# Fitting a nanobody to a charged patch of DNA polymerase III

An exposed β-strand offers backbone hydrogen bonds, but when charged side chains surround it, a binder must displace the water around them and supply partners in return. This site poses that problem, with strands beside a helix and a loop. The target is the Gram-positive type DNA polymerase III subunit alpha, possibly a single domain of it, from a candidate-phylum bacterium.

Target sequence: MPLPNLSFTVLDTETTGFIPRTNRVIEFASLRIEEGKIVDRFEELIAIPKNDVPPVIQVLTRIRPEALAGKPIFEECKKQILEKIGADTMIVGQNVSFDIKMLKGEGMDLSDRPWIDTSMLASLVFPELASYSLSYVSTVLT

Starting nanobody: QVQLVESGGGLVQVGGSLRLSCVVSGSIGEIFGMGWYRQAPGKRREMVADIYSNGRENYAGSVKGRFTISRDNAKKTSYLQMNNVKPEDTGVYYCRLSSERTYWGQGTQVTVSS

Predicted starting complex, target first:
């Protein structure tokens, strides 16, 4: 199958730490790629209990508790996030198994979905996805 | 400044139709996705319809077959045709647009009366 006919979702999360369920997802971002082109992007900040973001995480992510005020909790945007990921896409991201674990901790089980780490894209036959690399995604999402 | 302006909301009888419009004003970069979301009082916000820049359409199960999304890229406008409306379609409808960031409109009220 030629790359332009594949659907991919590049995703990234920001979290309050590394332990699913204990640490929470505070930002979700995605790019939908179809036929080698970005066709949609989505991002959402996600409120957590007391919007309690540890100080070190505030520095690393640049997400302060004030930015989460008025944002949906994960359960309120879970269906939207799942629809943005898509049921039949290849999930893509840097160290994306971490993101998949953290989303599972929030109640979104993606463990049966196919995924590709972006470090593999540099050595794969999908050069169009490499042009949508983490640097591009990071620039677009910040 | 970029602004998204919804119009076409209002009161509609059960089984009737409405057409919502969302017009982008101001200077904006490449537009990717456009969509419509809704929130009823005391309910969580939900996606109603999205349309991608390649023309792919996505619908919530509750509106599939009744609502149609479309876009006019030259006018930077999206439309939501709401047919056969039901009481559960009542809510504030917000347009969404993705470009360098995600933009949201201020919302337009749709009220379905029996």
């Amino acid at each position: 199958m030629p790359l332009p006919n594949l659907s991919f979702t590049v995703l990234d999360t920001e979290t309050t730490g590394f332990i699913p369920r204990t640490n929470r997802v505070i930002e979700f971002a995605s790019l939908r790629i179809e036929e080698g082109k970005i066709v949609d992007r989505f991002e959402e900040l996600i409120a957590i209990p007391k919007n309690d973001v540890p100080p070190v995480i505030q520095v690393l992510t640049r997400i302060r508790p004030e930015a989460l005020a008025g944002k949906p909790i994960f359960e309120e945007c879970k269906k939207q996030i799942l629809e943005k990921i898509g049921a039949d896409t290849m999930i893509v991201g840097q160290n994306v198994s971490f993101d998949i674990k953290m989303l599972k901790g929030e109640g979104m089980d993606l463990s049966d979905r196919p995924w590709i780490d972006t470090s593999m894209l540099a050595s794969l036959v999908f050069p169009e996805l490499a042009s949508y690399s983490l640097s591009y995604v990071s620039t677009v999402l910040t | 400044q970029v602004q998204l302006v919804e119009s076409g909301g209002g009161l509609v009888q059960v089984g009737g139709s409405l057409r919502l419009s969302c017009v982008v004003s101001g200077s904006i970069g490449e537009i990717f996705g456009m969509g419509w979301y809704r929130q009823a009082p005391g309910k969580r916000r939900e996606m109603v319809a999205d349309i991608y820049s390649n023309g792919r359409e996505n619908y919530a199960g509750s509106v599939k077959g009744r609502f149609t999304i479309s876009r006019d890229n030259a006018k930077k406008t999206s439309y939501l045709q709401m047919n056969n409306v039901k009481p559960e379609d009542t809510g504030v409808y917000y347009c969404r647009l993705s470009s360098e960031r995600t933009y949201w409109g201020q919302g337009t009220q749709v009220t379905v009366s029996s």

All structures and binding effects here are model predictions, and experiments might show something different. Residues are numbered sequentially along each chain, not by an antibody scheme.

The nanobody's three binding loops, CDR1, CDR2 and CDR3, initially lie along target residues Ile38 to Glu43, while its framework reaches the helix bearing Glu76 and Gln80. Each design mutates the parent sequence, meaning the best so far, and is compared with it.

## Y52L+S53M

Y52L+S53M, in CDR2, gives a much poorer predicted binder. In the parent, Tyr52 rests against the target's Arg32, Val39 and Asp40, and Ser53 pairs backbone to backbone with Val39. The variant cannot be placed reliably. Losing the flat ring or enlarging the serine could each be responsible.

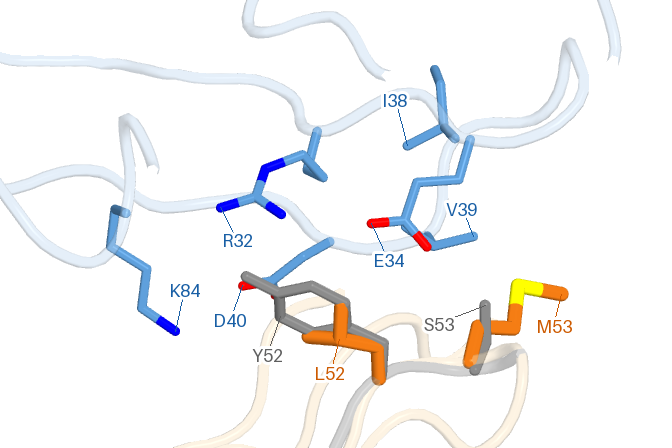
Y52L+S53M near target Arg32, Val39 and Asp40, with old side chains gray, new ones orange and target residues blue. Each close-up shows one of several predicted models, with close polar atoms joined by dashes; the description keeps to bonds found in a majority of the models.

## E100D

With E100D in CDR3, the nanobody is a better predicted binder. Aspartate keeps the negative charge on a side chain one carbon shorter. Both residues hydrogen-bond through their backbone to target Arg41, so the contacts do not explain the gain. Asp100 is carried forward.

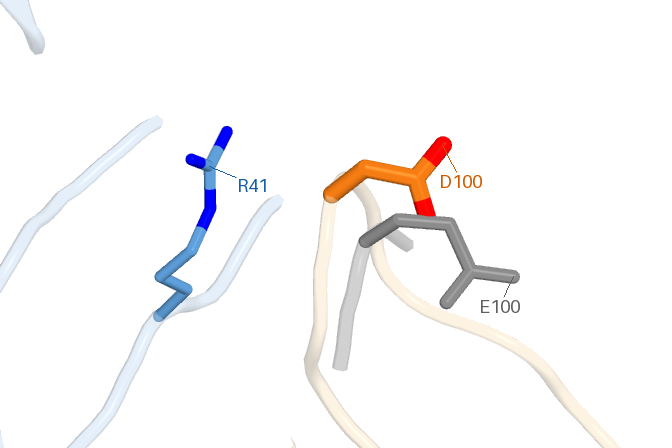
E100D beside target Arg41.

## S53R

S53R makes a far poorer predicted binder. The CDR2 arginine keeps serine's backbone bond to target Val39 and adds packing there, but binder Thr102 loses a hydrogen bond to the backbone of target Glu43. A long side chain here may disturb the fit farther along the strand.

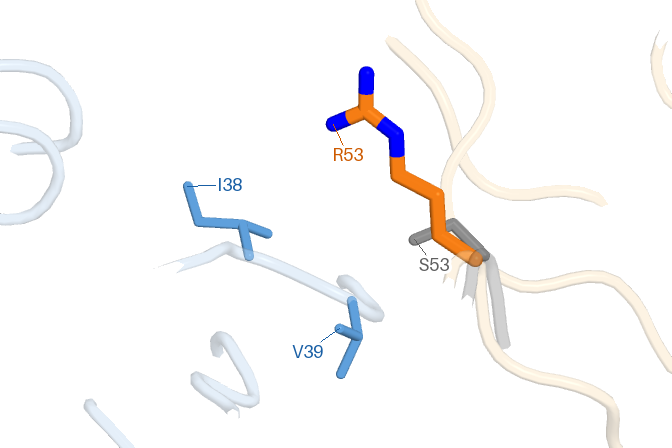
S53R beside target Ile38 and Val39.

## S99T

S99T adds a methyl group to CDR3, and the result is a much poorer predicted binder. Residue 99 retains its backbone bond to target Arg41, yet its neighbors suffer: Ser98 loses its bond to target Asp40, and Asp100 its bond to Arg41. Threonine's branching may reshape the loop.

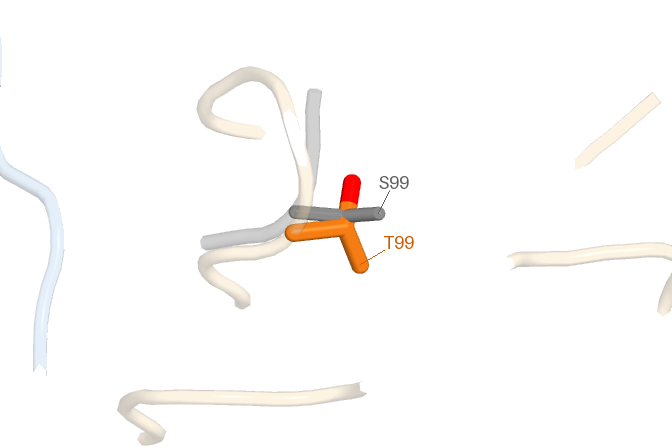
S99T, with no target residue close enough to be drawn.

## D50E+R56H

The CDR2 pair D50E+R56H yields a far poorer predicted binder. The parent has salt bridges from Asp50 to target Lys84 and from Arg56 to target Glu34, although Arg56 also lies near the like-charged target Arg32. No dependable pose emerges for the variant. A longer acid and a shorter, mostly neutral histidine could each upset a bridge.

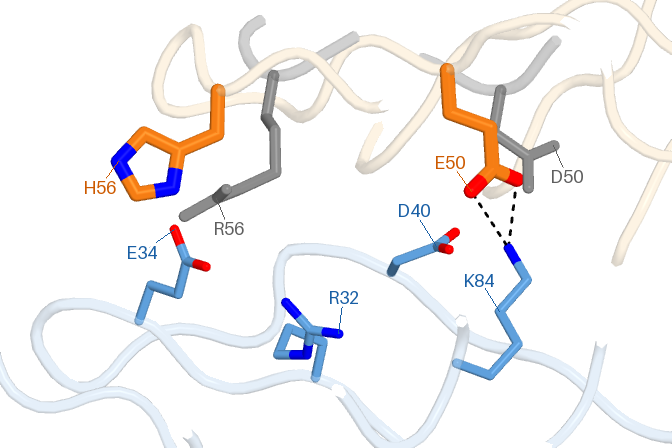
D50E+R56H among target Arg32, Glu34, Asp40 and Lys84.

## F32W+G33A

F32W+G33A enlarges two CDR1 residues and is a much poorer predicted binder. Binder Phe32 normally lies against target Ile38, Asp40 and Arg41, while the Gly33 backbone bonds to Asp40. The variant's placement is uncertain; crowding is plausible but cannot be assigned to either mutation.

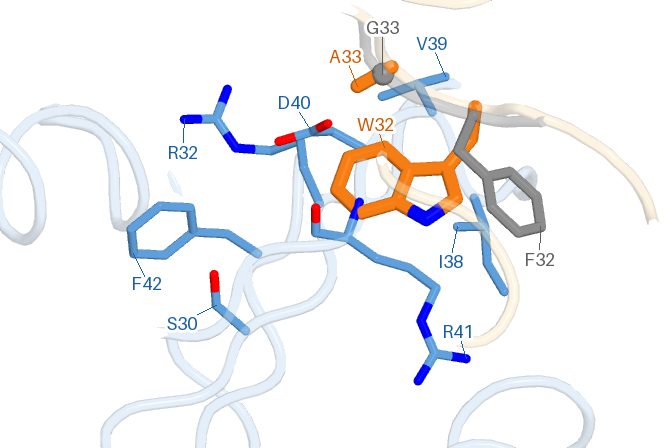
F32W+G33A laid onto the parent's pose, near target Ile38, Asp40 and Arg41.

## S53G+R101E

Combining S53G in CDR2 with R101E in CDR3 produces a far poorer predicted binder. Ser53 pairs with target Val39 in the parent, whereas Arg101 only grazes target Arg41 and Glu43. The variant finds no convincing pose. Glycine may loosen the paired backbone, or the new acid may be repelled by Glu43.

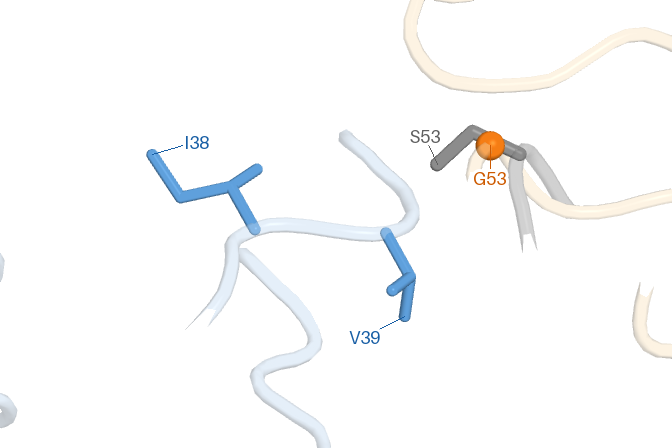
S53G beside target Ile38 and Val39.

## S98P

S98P, in CDR3, is a much poorer predicted binder. Ser98 hydrogen-bonds to target Asp40 and the Arg41 backbone, and also packs against Arg41. Proline has neither a hydroxyl nor a backbone NH and constrains the loop, which may explain why no reliable complex is found.

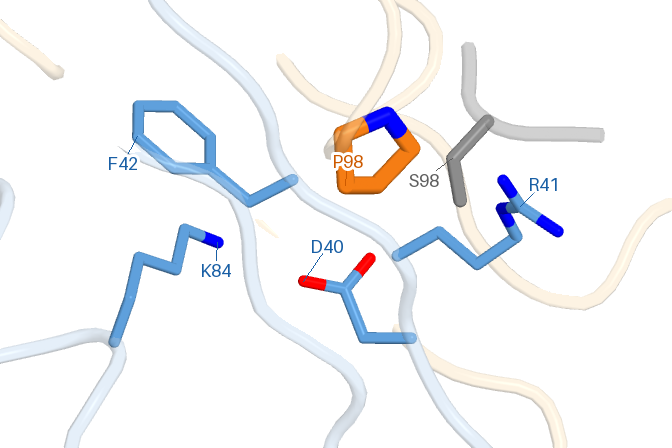
S98P laid onto the parent's pose, near target Asp40, Arg41 and Phe42.

## S98E

S98E gives a far poorer predicted binder, and its position on the target is unresolved. Glutamate might seem suited to target Arg41, but it replaces a small hydrogen-bond donor with a long acceptor beside the negative Asp40. Together with proline, it suggests a need for serine's compact hydroxyl.

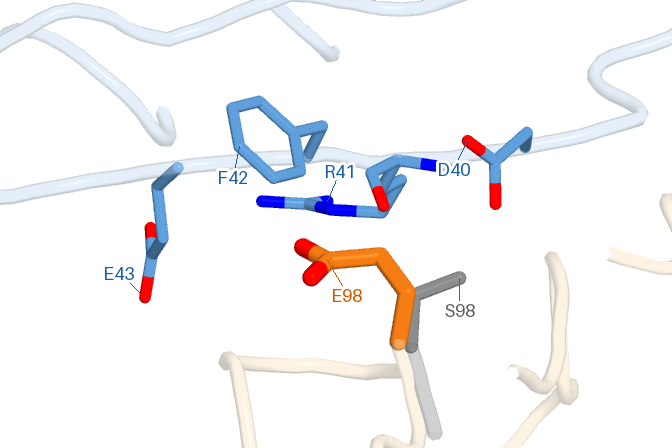
S98E laid onto the parent's pose, near target Asp40, Arg41 and Glu43.

## G33T+Y52W

G33T+Y52W, spanning CDR1 and CDR2, makes a better predicted binder. Where glycine offered only a backbone bond to target Asp40, Thr33 bonds to both Asp40 and the Arg41 backbone. Trp52 preserves tyrosine's packing on target Arg32, Val39 and Asp40 and adds a hydrogen bond to Asp40. Both side chains carry donors suited to a carboxylate, so neither can take sole credit.

Elsewhere, binder Arg44 gains a bond to the target's Lys71 backbone, while the framework loses packing on target Glu76 and Gln80 and a salt bridge to Glu44. Binder Asp50 also comes close to the like-charged Asp40. Both mutations join the parent sequence.

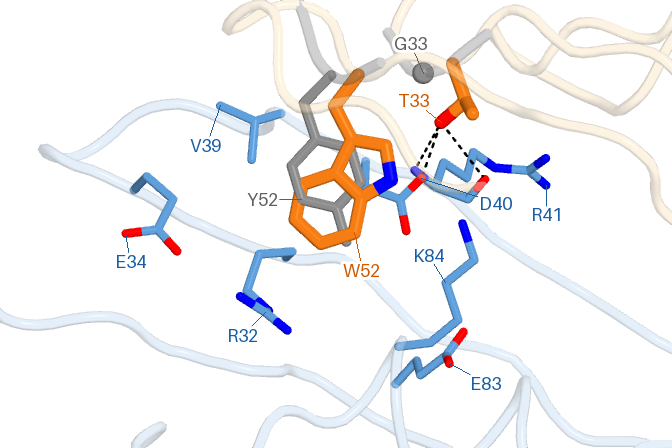
G33T+Y52W near target Arg32, Val39, Asp40 and Arg41.

## F32H

F32H in CDR1 leaves predicted binding about the same. Histidine packs against target Ile38, Asp40 and Arg41 as phenylalanine does, and binder Ser99 gains a backbone bond to Arg41. A modest flat ring seems sufficient, even a polar one. The parent keeps Phe32.

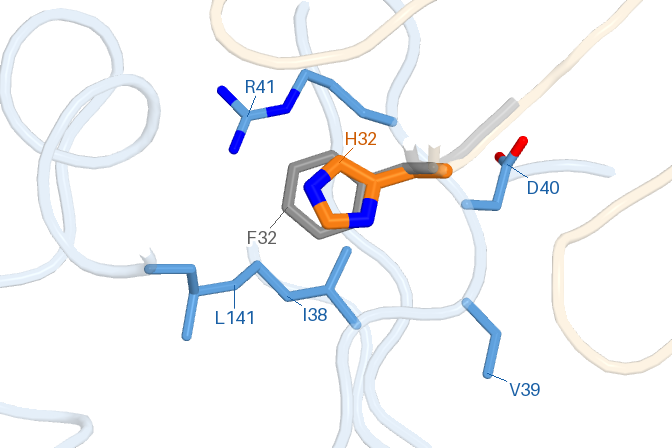
F32H against target Ile38, Asp40 and Arg41.

## F32K+S98K

F32K+S98K puts lysines into CDR1 and CDR3, creating a much poorer predicted binder. Both original residues pack against target Arg41, and Ser98 bonds to its backbone. The variant has no trustworthy pose. Although target Asp40 is nearby, the added positive charges may be repelled by Arg41.

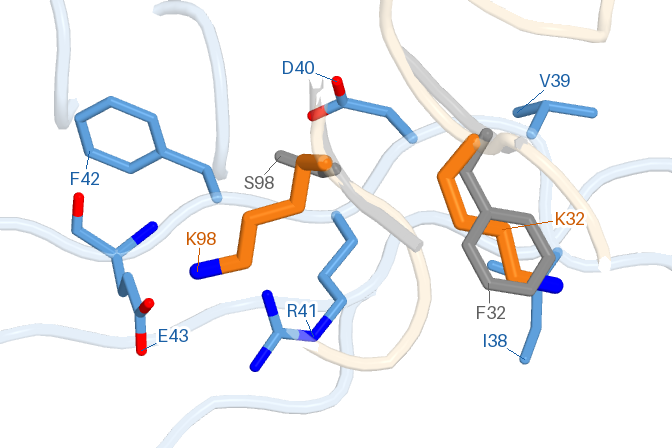
F32K+S98K laid onto the parent's pose, around target Asp40 and Arg41.

## F32Y+T33Q

With F32Y+T33Q in CDR1, the design is a far poorer predicted binder. The parent's Phe32 packing and Thr33 hydrogen bonds converge on target Asp40 and Arg41, but the variant cannot be positioned with confidence. Glutamine may overreach threonine's partners, or tyrosine's hydroxyl may lack room.

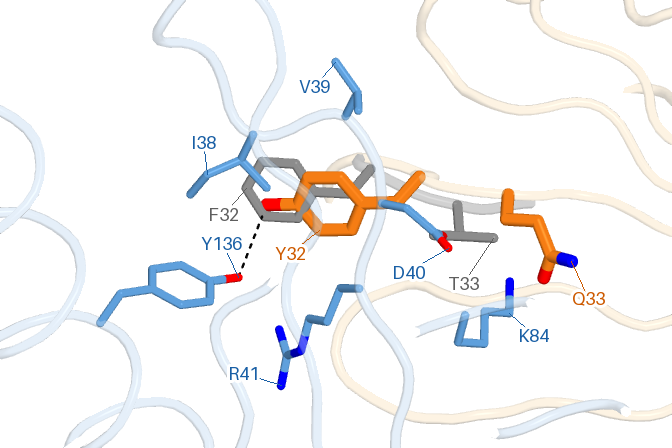
F32Y+T33Q near target Ile38, Asp40 and Arg41.

## S98V+T102V

S98V+T102V removes two CDR3 hydroxyls and gives a much poorer predicted binder. In the parent, Ser98 bonds to the target's Arg41 backbone and Thr102 to Glu43. No reliable arrangement replaces this one. Valine's side chain cannot hydrogen-bond, so either mutation could leave a polar partner unsatisfied.

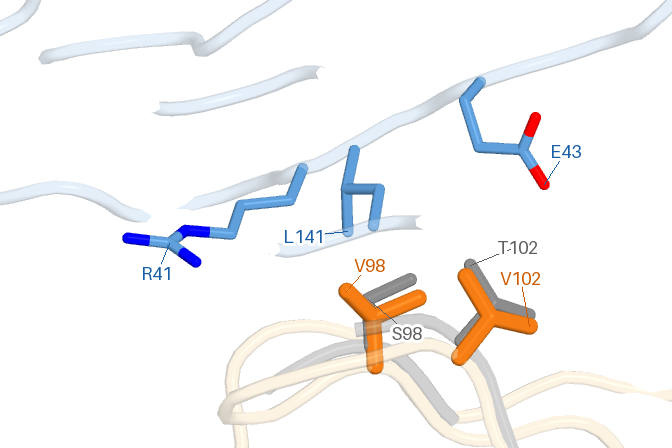
S98V+T102V near target Arg41 and Glu43.

## N58Y+R96S

N58Y in CDR2, together with R96S in CDR3, yields a better predicted binder. Asn58 has no steady contact, whereas Tyr58 packs against Gln80 and Glu83 on the target helix. Ser96 gives up arginine's bond to the target's Glu43 backbone and makes no lasting contact.

In the framework, Arg44 now packs on target Lys71, and Arg45 regains its salt bridge to target Glu44 and pairs with the Gly70 backbone. The new ring may help, as may removing a bulky charge, but their effects are not separated. Both are carried forward.

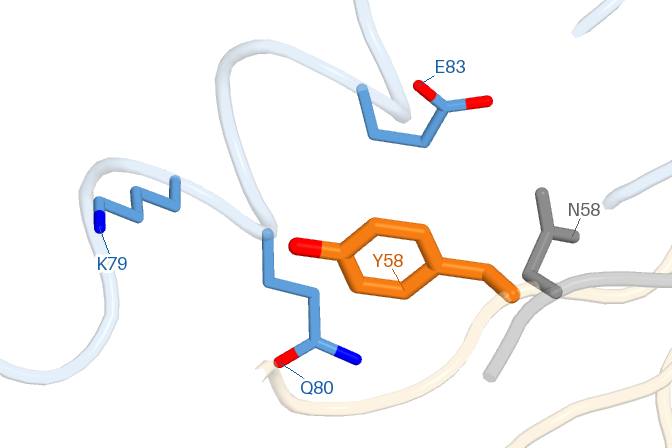
N58Y beside target Lys79, Gln80 and Glu83.

## W52Y+D100E

W52Y+D100E restores two starting residues and is a far poorer predicted binder. The pose shifts: Tyr52 lies on target Pro20, away from tryptophan's partners Arg32, Val39 and Asp40, and Glu100 loses aspartate's slight touch on target Arg41. Binder Phe32 and Thr33 also lose contacts with Arg41, and binder Arg45 its bridge to Glu44. Since both restored residues occupy the original site in the starting design, their effect seems to depend on the surrounding sequence.

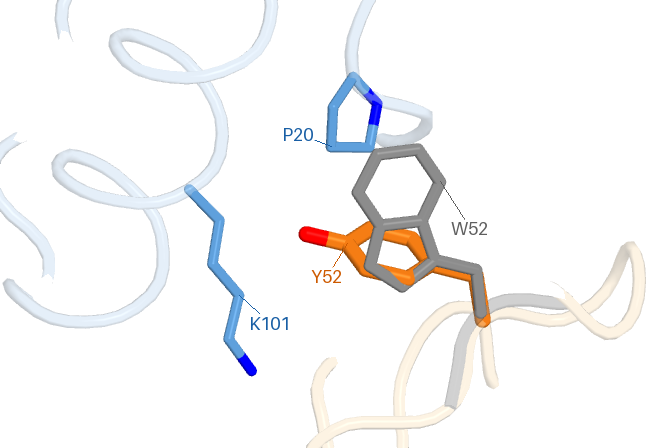
W52Y near target Pro20 and Lys101, with the old binder laid onto the new pose.

## Y58P

Y58P makes the nanobody a much poorer predicted binder. It removes the CDR2 ring that covers target Gln80 and Glu83, and the modelled pose becomes unreliable. Asparagine allows a pose without that packing, so proline probably also disturbs the binder's backbone.

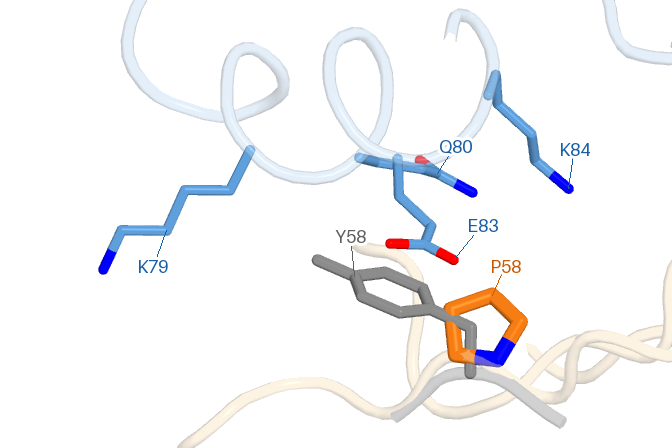
Y58P laid onto the parent's pose, near target Gln80 and Glu83.

## R56Y+S98T

R56Y+S98T, in CDR2 and CDR3, is a far poorer predicted binder. The parent's Arg56 now forms its salt bridge with target Glu83, and Ser98 bonds to the target's Arg41 backbone. The variant has no well-defined placement. Tyrosine forfeits the charge, while threonine keeps the hydroxyl but may crowd it; either could account for the loss.

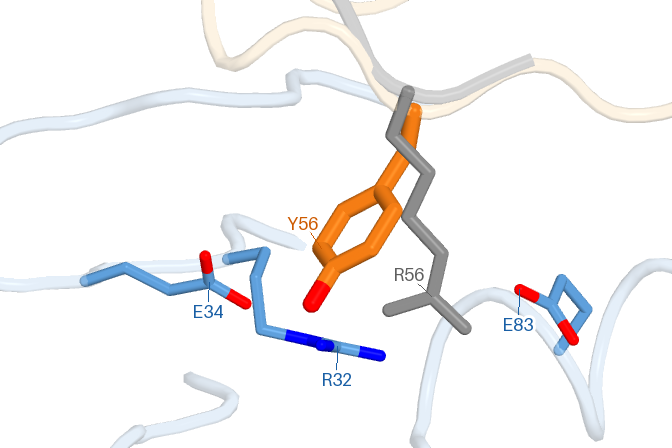
R56Y laid onto the parent's pose, near target Arg32, Glu34 and Glu83.

## What this target wants from a binder

The best design carries G33T+Y52W+N58Y+R96S+E100D. It is a much better predicted binder than the starting nanobody, and its interface is modelled with confidence.

Final sequence: QVQLVESGGGLVQVGGSLRLSCVVSGSIGEIFTMGWYRQAPGKRREMVADIWSNGREYYAGSVKGRFTISRDNAKKTSYLQMNNVKPEDTGVYYCSLSSDRTYWGQGTQVTVSS

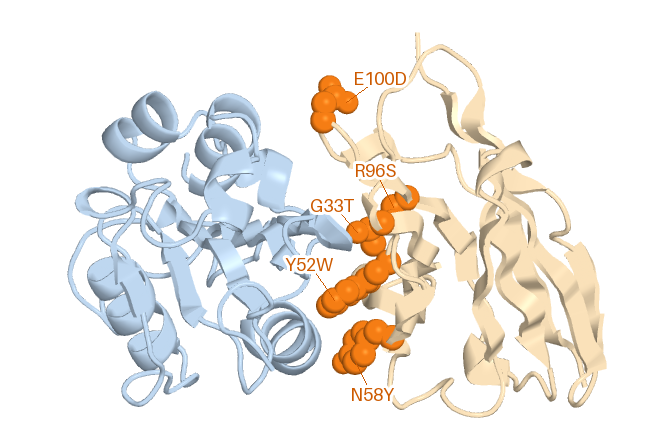
The final complex, with the target pale blue, the binder pale orange and side chains that differ from the start as orange spheres.

The predictions favor hydrogen bonding along the target strand from Val39 to Glu43, supplied by the binder's small hydroxyl-bearing Thr33, Ser53, Ser98 and Thr102. Flat rings cover the nearby side chains: phenylalanine or histidine at binder position 32, Trp52 over target Arg32, Val39 and Asp40, and Tyr58 on the helix. Thr33, Trp52, Tyr58 and Ser96 arrive in pairs, so their individual contributions remain uncertain.

The favored design also matches charges, pairing binder Asp50 with target Lys84, Arg56 with Glu83, Arg44 with Glu76 and Arg45 with Glu44. At binder position 100, aspartate is preferred to glutamate.

The predictions argue most directly against arginine at binder position 53, threonine at 99, proline at 58, and proline or glutamate at 98. More broadly, every design that replaces Ser53, Ser98 or Arg56 fares poorly, though often alongside another mutation, so keeping these residues is the safer course.